Editing a minibinder against a Bacteroidota sigma factor

The target is a sigma-70 family RNA polymerase sigma factor from Bacteroidota, or possibly one domain of it.

Target sequence: MKDKFTELLYENQGIVHKICNIYFRDRLEKEDYHQELIIQLWKAFPSFNNTSKFSTWMYRVCVNAAINITKKEKKQVTQVKLFDSNLHNLPNNDDTNCSNQEKLYEAISKLSNVDKAIITLYLDEYSYEEISEIIGISKNNTGVKIKRIKSKILKSFENGNS

Starting binder sequence: SDDEFARLARTVSAQLGALEDLLERLFAAPPAERERIYDQLLGVAWFLIILLSPEDDDSGAVARLKADGRARRRKTFNEARDFFFRNR

Co-folded model of the target and the binder:
Amino acid sequence: MKDKFTELLYENQGIVHKICNIYFRDRLEKEDYHQELIIQLWKAFPSFNNTSKFSTWMYRVCVNAAINITKKEKKQVTQVKLFDSNLHNLPNNDDTNCSNQEKLYEAISKLSNVDKAIITLYLDEYSYEEISEIIGISKNNTGVKIKRIKSKILKSFENGNS
Amino acid sequence: SDDEFARLARTVSAQLGALEDLLERLFAAPPAERERIYDQLLGVAWFLIILLSPEDDDSGAVARLKADGRARRRKTFNEARDFFFRNR
Repeated sequence: MKDKFTELLYENQGIVHKICNIYFRDRLEKEDYHQELIIQLWKAFPSFNNTSKFSTWMYRVCVNAAINITKKEKKQVTQVKLFDSNLHNLPNNDDTNCSNQEKLYEAISKLSNVDKAIITLYLDEYSYEEISEIIGISKNNTGVKIKRIKSKILKSFENGNS
Repeated sequence: SDDEFARLARTVSAQLGALEDLLERLFAAPPAERERIYDQLLGVAWFLIILLSPEDDDSGAVARLKADGRARRRKTFNEARDFFFRNR
């Protein structure tokens, strides 16, 4: 069991990394979030029954865990937000251009937790059917949400070119 | 229109070039810099996935541009991912 989990985790390391970059990009102690997702996967592994691919199951566990962590932190963020507000008062300088990486992550950061999960799966090239099953929404709704999310992201890049 | 196609082609070419340049930088980077470069690769690769997604009303030329772009993106990103996680 331990060797099987470690092997499957090794083959799918990118999933945890992606979820951390989407949900926890600007967090201090990023390794704590990475380790927490691994702990949640380990705790849930006895329930993995091979009816889905390990990567699909892994996404389901990690997305749920990331959403729960994010909700917990919103309750605590009032105090941290006052501190971060002081950090966000950066000097206005001539170079306001952001890298394409920063523009993408900024656009993703504005999405709801559910829309972040949808785009994470979409960016890993999951089918609409797979996304709808993982997220628990209809296939039609999945397509509508993906179209809307793509439009929001592309518009963020166009504003930099207007 | 022709202007929209040309703009898409230039944007796709620039992003693919940036992705390939980041791959070379990743291979050359000391271990301490690899995660930062890989995260830049992720951002460019993700933007390319969105930019190159097929649409029902794509012309033959747009569909070819997108398909070729998807193949280049996939090759470059897979090499980066394999390198980064193999050497952690």

All structures and binding outcomes here were computed, not measured.

The first variant made two edits in the binder's second helix, Phe47Trp and Ile49Tyr, whose original residues lay against target Phe157 and Leu123, respectively. It was predicted to bind far more loosely than the starting design and was dropped. It could not be placed reliably on the target, perhaps because the larger side chains did not fit.

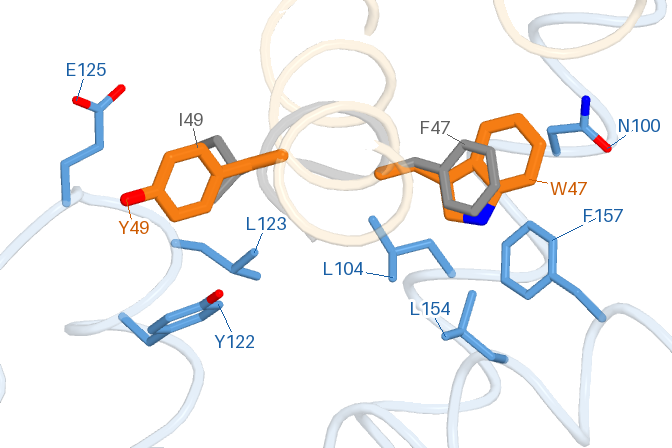
Phe47Trp and Ile49Tyr near target Leu123 and Phe157, with old side chains gray, new ones orange and target residues blue. These views use one predicted model apiece and draw its polar contacts as dashes; the text follows the consensus of the predictions, so the two can differ.

Ile49Glu came next, with Phe85Gln in the third helix, where the phenylalanine had covered target Gln13, Gly14 and His17. Carrying these, the binder was probably much weaker. Again no dependable binding arrangement emerged, plausibly because two hydrophobic contacts had become polar.

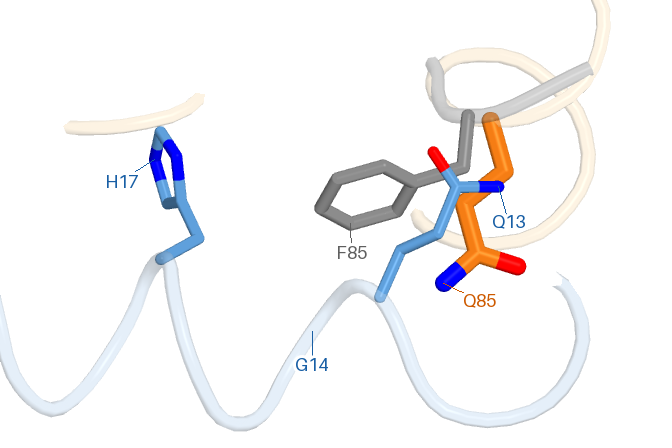
Phe85Gln, laid onto the earlier design's pose, beside target Gln13, Gly14 and His17.

Phe47Tyr and Ile49Ser revisited the residues facing target Phe157 and Leu123. In the model, they severely compromised binding. Tyrosine still met Phe157, but serine only grazed Leu123, suggesting that position 49 needed more hydrocarbon.

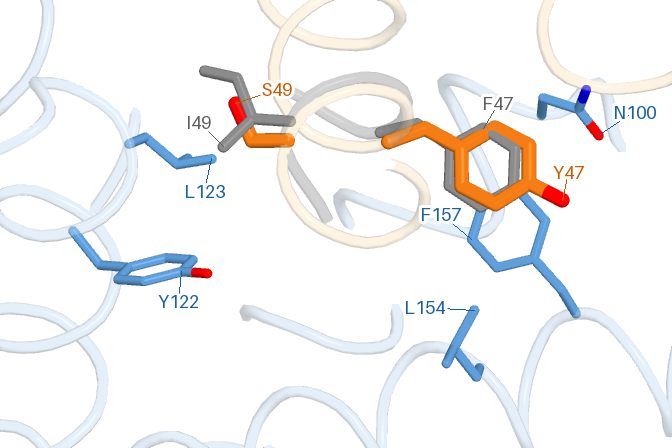
Phe47Tyr and Ile49Ser near target Leu123 and Phe157.

Leu42Ile altered a second-helix residue that brushed target His17, Lys18, Asn21 and Tyr105, while Glu55Arg replaced a loop residue salt-bridged to target Lys150. The result was a far looser binder, by prediction. Isoleucine made only faint contacts, arginine found no lasting partner, and binder Phe84 left target His17. Putting a positive charge near a lysine was a likely cost.

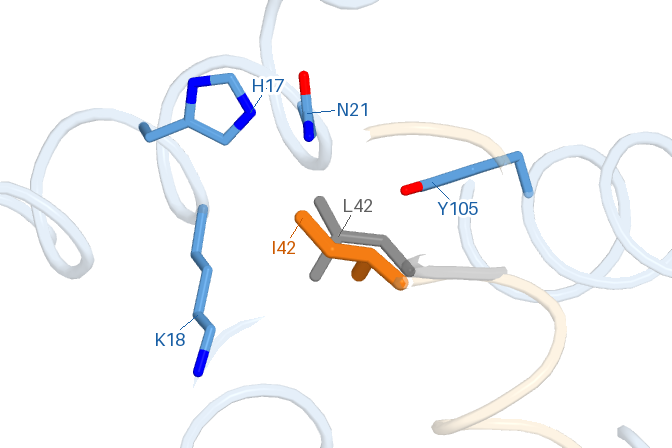
Leu42Ile beside target His17, Lys18, Asn21 and Tyr105.

Gln15Glu, in the first helix, changed a residue that just reached target Asn100. It came with Ile50Leu, whose isoleucine had nestled among target Leu123, Lys150, Ile153 and Leu154. This binder was probably stronger, and it became the best design so far. Glu15 hydrogen-bonded to Asn100, and binder Trp46 gained a hydrogen bond to target Asp124. Leu50 kept only Lys150, so the new polar contacts may have outweighed the lost packing.

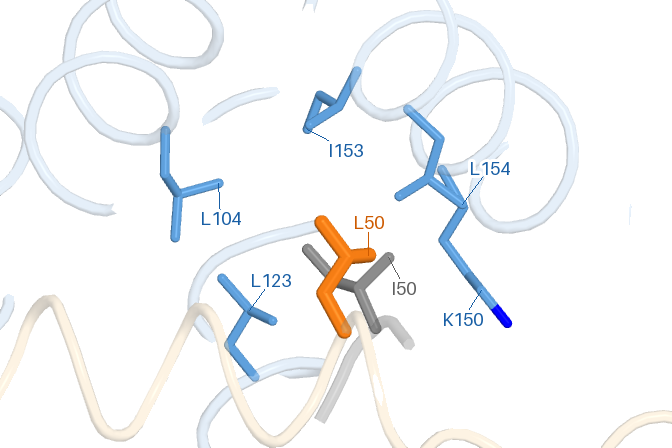
Ile50Leu near target Leu123, Lys150, Ile153 and Leu154.

On that new background, Arg74Tyr removed a third-helix salt bridge to target Glu125, and Phe85Met replaced the ring over target Gln13, Gly14 and His17. Modelled binding suffered badly. Tyrosine held no steady contact and methionine retained only Gln13, so both the missing charge and the missing flat ring could have mattered.

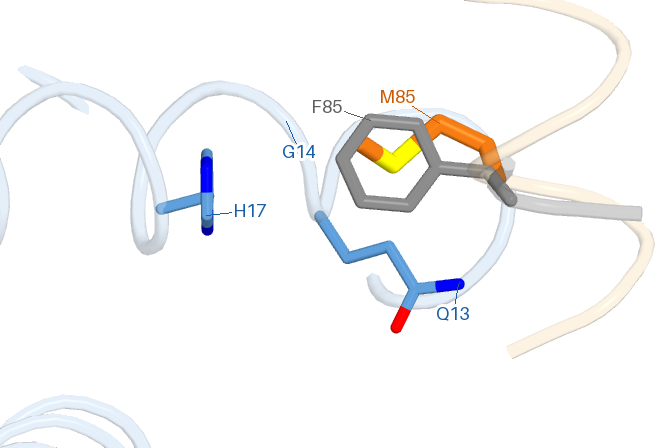
Phe85Met beside target Gln13, Gly14 and His17.

Trp46Tyr was paired with Leu50Asn. Besides its bond to Asp124, the tryptophan had touched target Lys18, Ile22, Tyr105, Thr120 and Leu123, while the leucine rested on target Lys150. The pair gave a far looser predicted binder than the best design so far, with no trustworthy placement. Polar groups may have suited this largely hydrophobic stretch poorly.

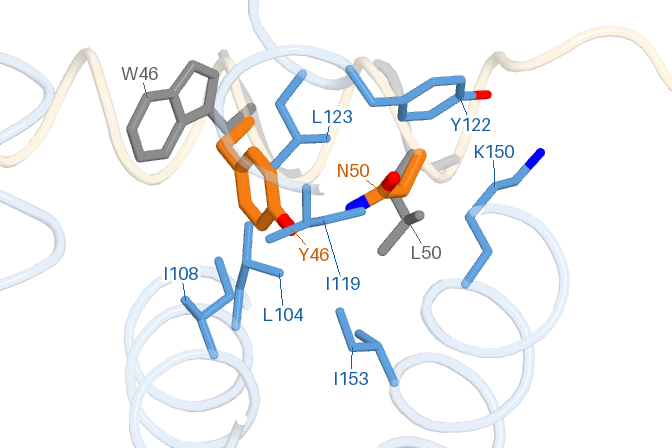
Trp46Tyr and Leu50Asn, laid onto the earlier design's pose, near target Leu104, Leu123 and Lys150.

Trp46Met replaced the same tryptophan, alongside Ile49Thr, whose isoleucine now touched target Leu123 and Glu125. With these edits the binder was expected to be stronger, and both were carried forward. Methionine packed against target Ile22, Tyr105 and Leu123, and threonine kept Leu123. Contacts shrank, so they did not explain the gain, though flexible methionine may have fitted more comfortably.

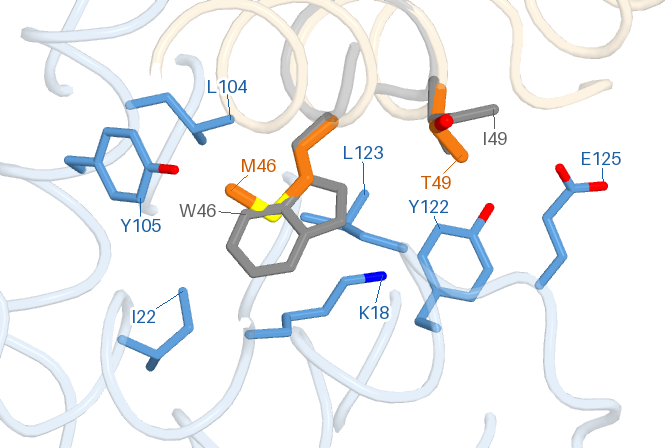
Trp46Met and Ile49Thr near target Ile22, Tyr105 and Leu123.

Tyr38Met, Phe47Leu and Phe85Trp changed three aromatic residues. Tyr38 had leaned on target His17, Phe47 on target Asn100 and Phe157, and Phe85 on target Gln13, Gly14 and His17. Predicted binding deteriorated sharply. Leucine preserved both contacts, but methionine made none consistently and tryptophan merely skimmed target Tyr10. Binder Asp39 and Phe84 also let go of His17, pointing to disruption around that histidine.

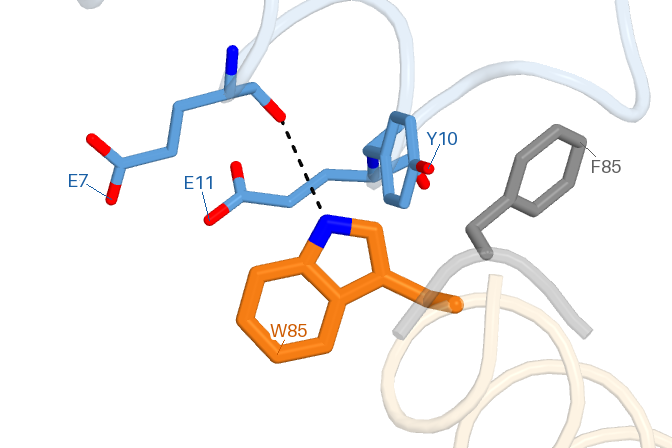
Phe85Trp, with the old binder laid onto the new pose, near target Glu7, Tyr10 and Glu11.

The next variant combined Gln40Lys, Leu42Glu and Thr49Val. Gln40 had grazed target Gln101, Leu42 had packed against target Lys18 and Asn21, and Thr49 against target Leu123. It was computed to bind more tightly and became the best design so far. Glu42 still lay along Lys18, now forming a salt bridge with it and a hydrogen bond to Asn21. Val49 reached both Leu123 and target Glu125, while Lys40 stayed peripheral. Charge pairing was an attractive explanation, although no edit was tested alone.

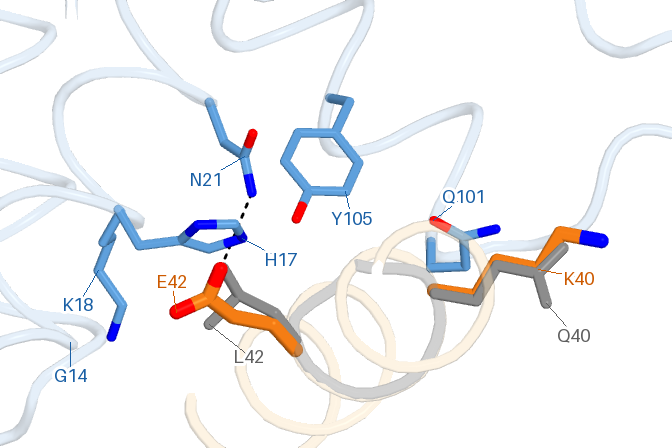
Leu42Glu and Gln40Lys near target Lys18, Asn21 and Gln101.

Val44Leu and Leu50Gln altered second-helix residues resting on target Gln101 and Lys150, respectively. The variant was probably a much weaker binder. Leu44 hardly met Gln101, Gln50 only brushed target Leu123 and Leu154, and binder Glu55 lost its salt bridge to Lys150. Like asparagine earlier, glutamine may have been too polar for position 50.

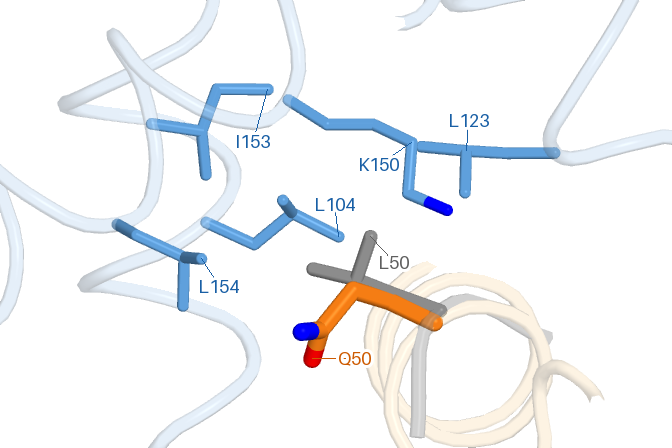
Leu50Gln near target Leu123, Lys150 and Leu154.

Arg36Ala changed a residue with no stable target contact. It came with Val44Thr, facing target Gln101, and Phe47Leu, facing target Asn100 and Phe157. Modelled binding was essentially unchanged, and the edits were not kept. Ala36 remained uninvolved, Thr44 touched Gln101 only lightly, and Leu47 held both partners. Leucine therefore seemed tolerable at 47, making the other edits likelier culprits in its earlier appearance.

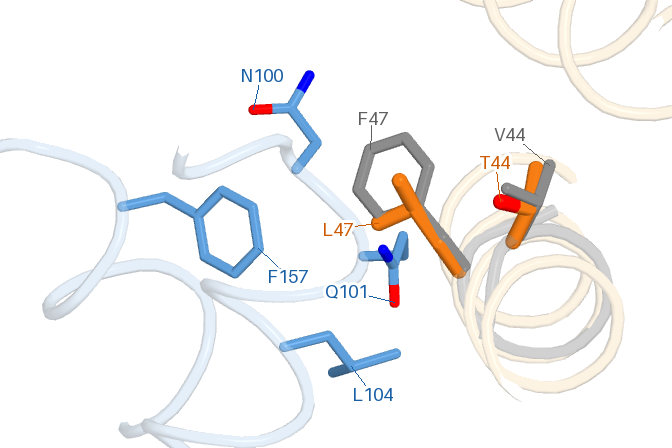
Phe47Leu and Val44Thr near target Asn100, Gln101 and Phe157.

Lys40Glu, Glu42Ile and Phe47His affected the light touch on target Gln101, the bonds to target Lys18 and Asn21, and the packing on target Asn100 and Phe157, respectively. The predicted result was a far looser binder. Glu40 settled against Gln101, but histidine kept only Phe157, and isoleucine could supply neither of Glu42's polar bonds, which probably contributed.

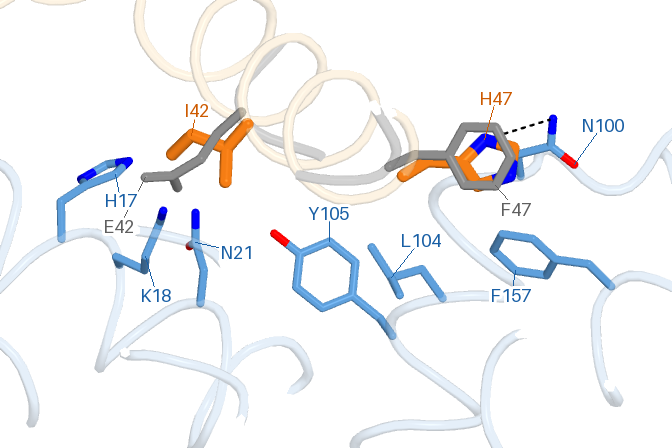
Glu42Ile and Phe47His near target Lys18, Asn21, Asn100 and Phe157.

Glu42Phe, Val49Ala and Arg74Gly replaced the partner of target Lys18, the valine on target Leu123 and Glu125, and an arginine paired with Glu125. So edited, the binder was expected to be much weaker. Phenylalanine lay against Lys18 and target Tyr105, alanine retained only Leu123, and glycine had no steady contact. The new packing apparently could not compensate for two lost salt bridges.

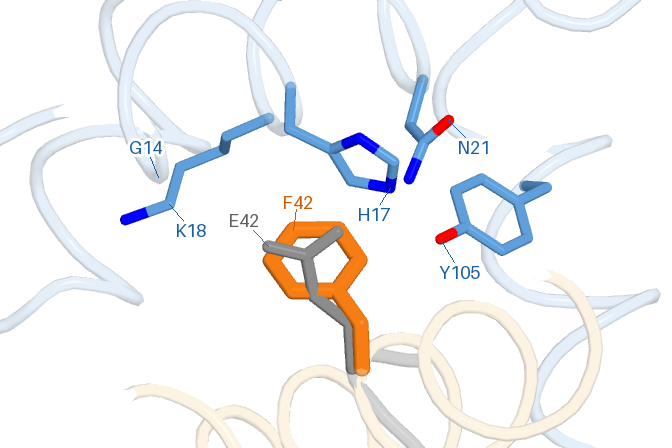
Glu42Phe near target Lys18, Asn21 and Tyr105.

Gly43Trp added bulk where the second helix had scarcely touched target Gln101, Leu104 and Tyr105, while Phe85Ala removed the ring over target Gln13, Gly14 and His17. Binding was predicted to suffer, though less drastically. Tryptophan packed against its three neighbors plus target Asn21, Ile22, Arg25 and Ile108, also hydrogen-bonding to Asn21. Ala85 made backbone hydrogen bonds to target Tyr10 and Gln13. The tryptophan may have partly offset the missing ring, but their effects could not be separated.

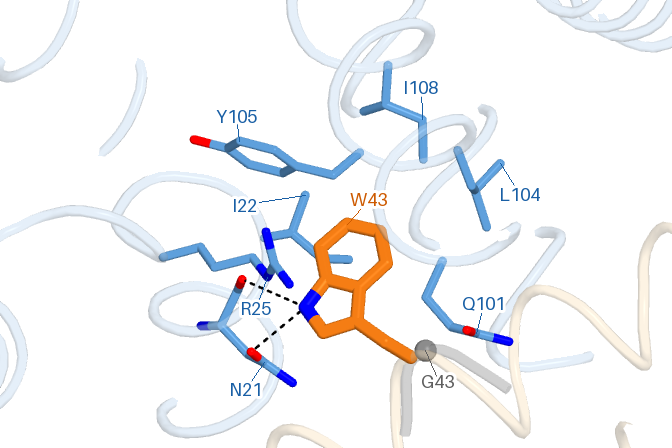
Gly43Trp among target Asn21, Ile22, Arg25, Gln101, Leu104, Tyr105 and Ile108.

Phe47Gln and Phe85Ile exchanged the rings on target Asn100 and Phe157 and on target Gln13, Gly14 and His17. This binder was computed to be far looser. Glutamine lost Phe157, isoleucine lost His17, and binder Glu55 parted from target Lys150. Hydrophobicity alone seemed insufficient at 85, where no substitute had reproduced phenylalanine's contact with His17.

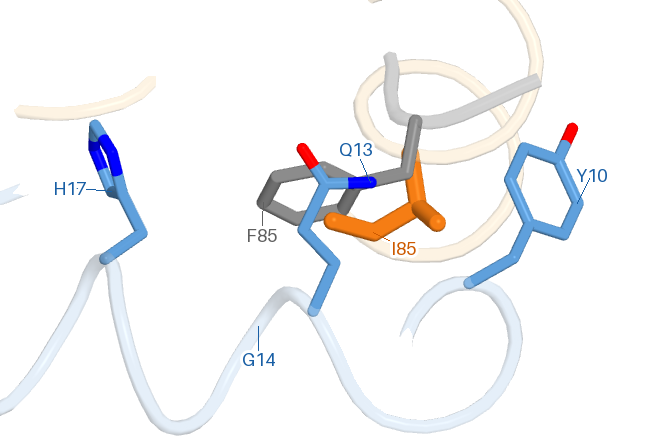
Phe85Ile beside target Gln13, Gly14 and His17.

Arg74Phe replaced an arginine salt-bridged to target Glu125, and Arg88Gln changed the binder's terminal residue, which had hydrogen-bonded to target His17. The variant was probably much weaker. Phenylalanine only skimmed Glu125, and glutamine just reached target Tyr10 and Gln13. Binder Arg73 lost its own bridge to Glu125, hinting that the two arginines worked together.

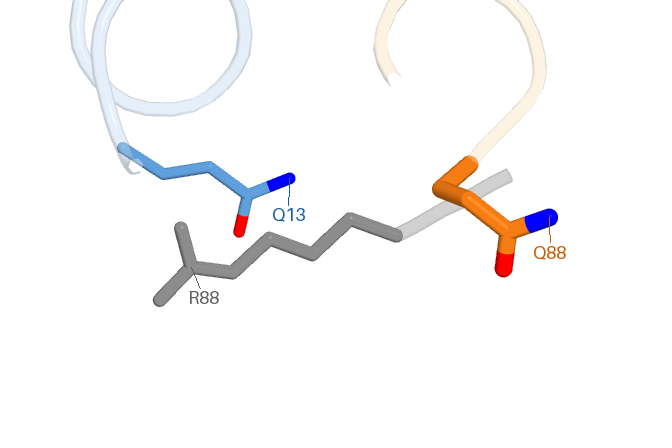
Arg88Gln, with the old binder laid onto the new pose, near target Gln13.

The best design overall carried Gln15Glu, Gln40Lys, Leu42Glu, Trp46Met, Ile49Val and Ile50Leu. It was predicted to bind far better than the starting design, with a confidently modelled interface.

Final binder sequence: SDDEFARLARTVSAELGALEDLLERLFAAPPAERERIYDKLEGVAMFLVLLLSPEDDDSGAVARLKADGRARRRKTFNEARDFFFRNR

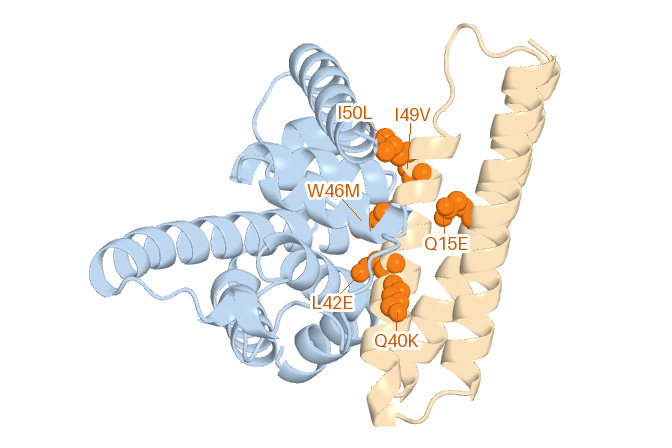
The final complex, with the target pale blue, the binder pale orange and side chains that differ from the start as orange spheres.

Although edits always came in groups, the predictions favor a hydrophobic face on the binder's second helix: methionine at 46 against target Tyr105 and Leu123, phenylalanine or leucine at 47 against target Phe157, and leucine at 50 against target Lys150. Position 49, on target Leu123, appears to prefer a compact, branched side chain such as valine or threonine. Around target His17, they favor keeping binder Tyr38, Phe84 and especially Phe85, with Asp39 supplying hydrogen bonds.

They also favor complementary polar partners: binder Glu42 for target Lys18 and Asn21, Glu55 for target Lys150, Arg73 and Arg74 for target Glu125, and Glu15 for target Asn100. The predictions argue against removing those salt bridges, putting polar side chains at 47 or 50, or replacing Phe85, even with a larger ring.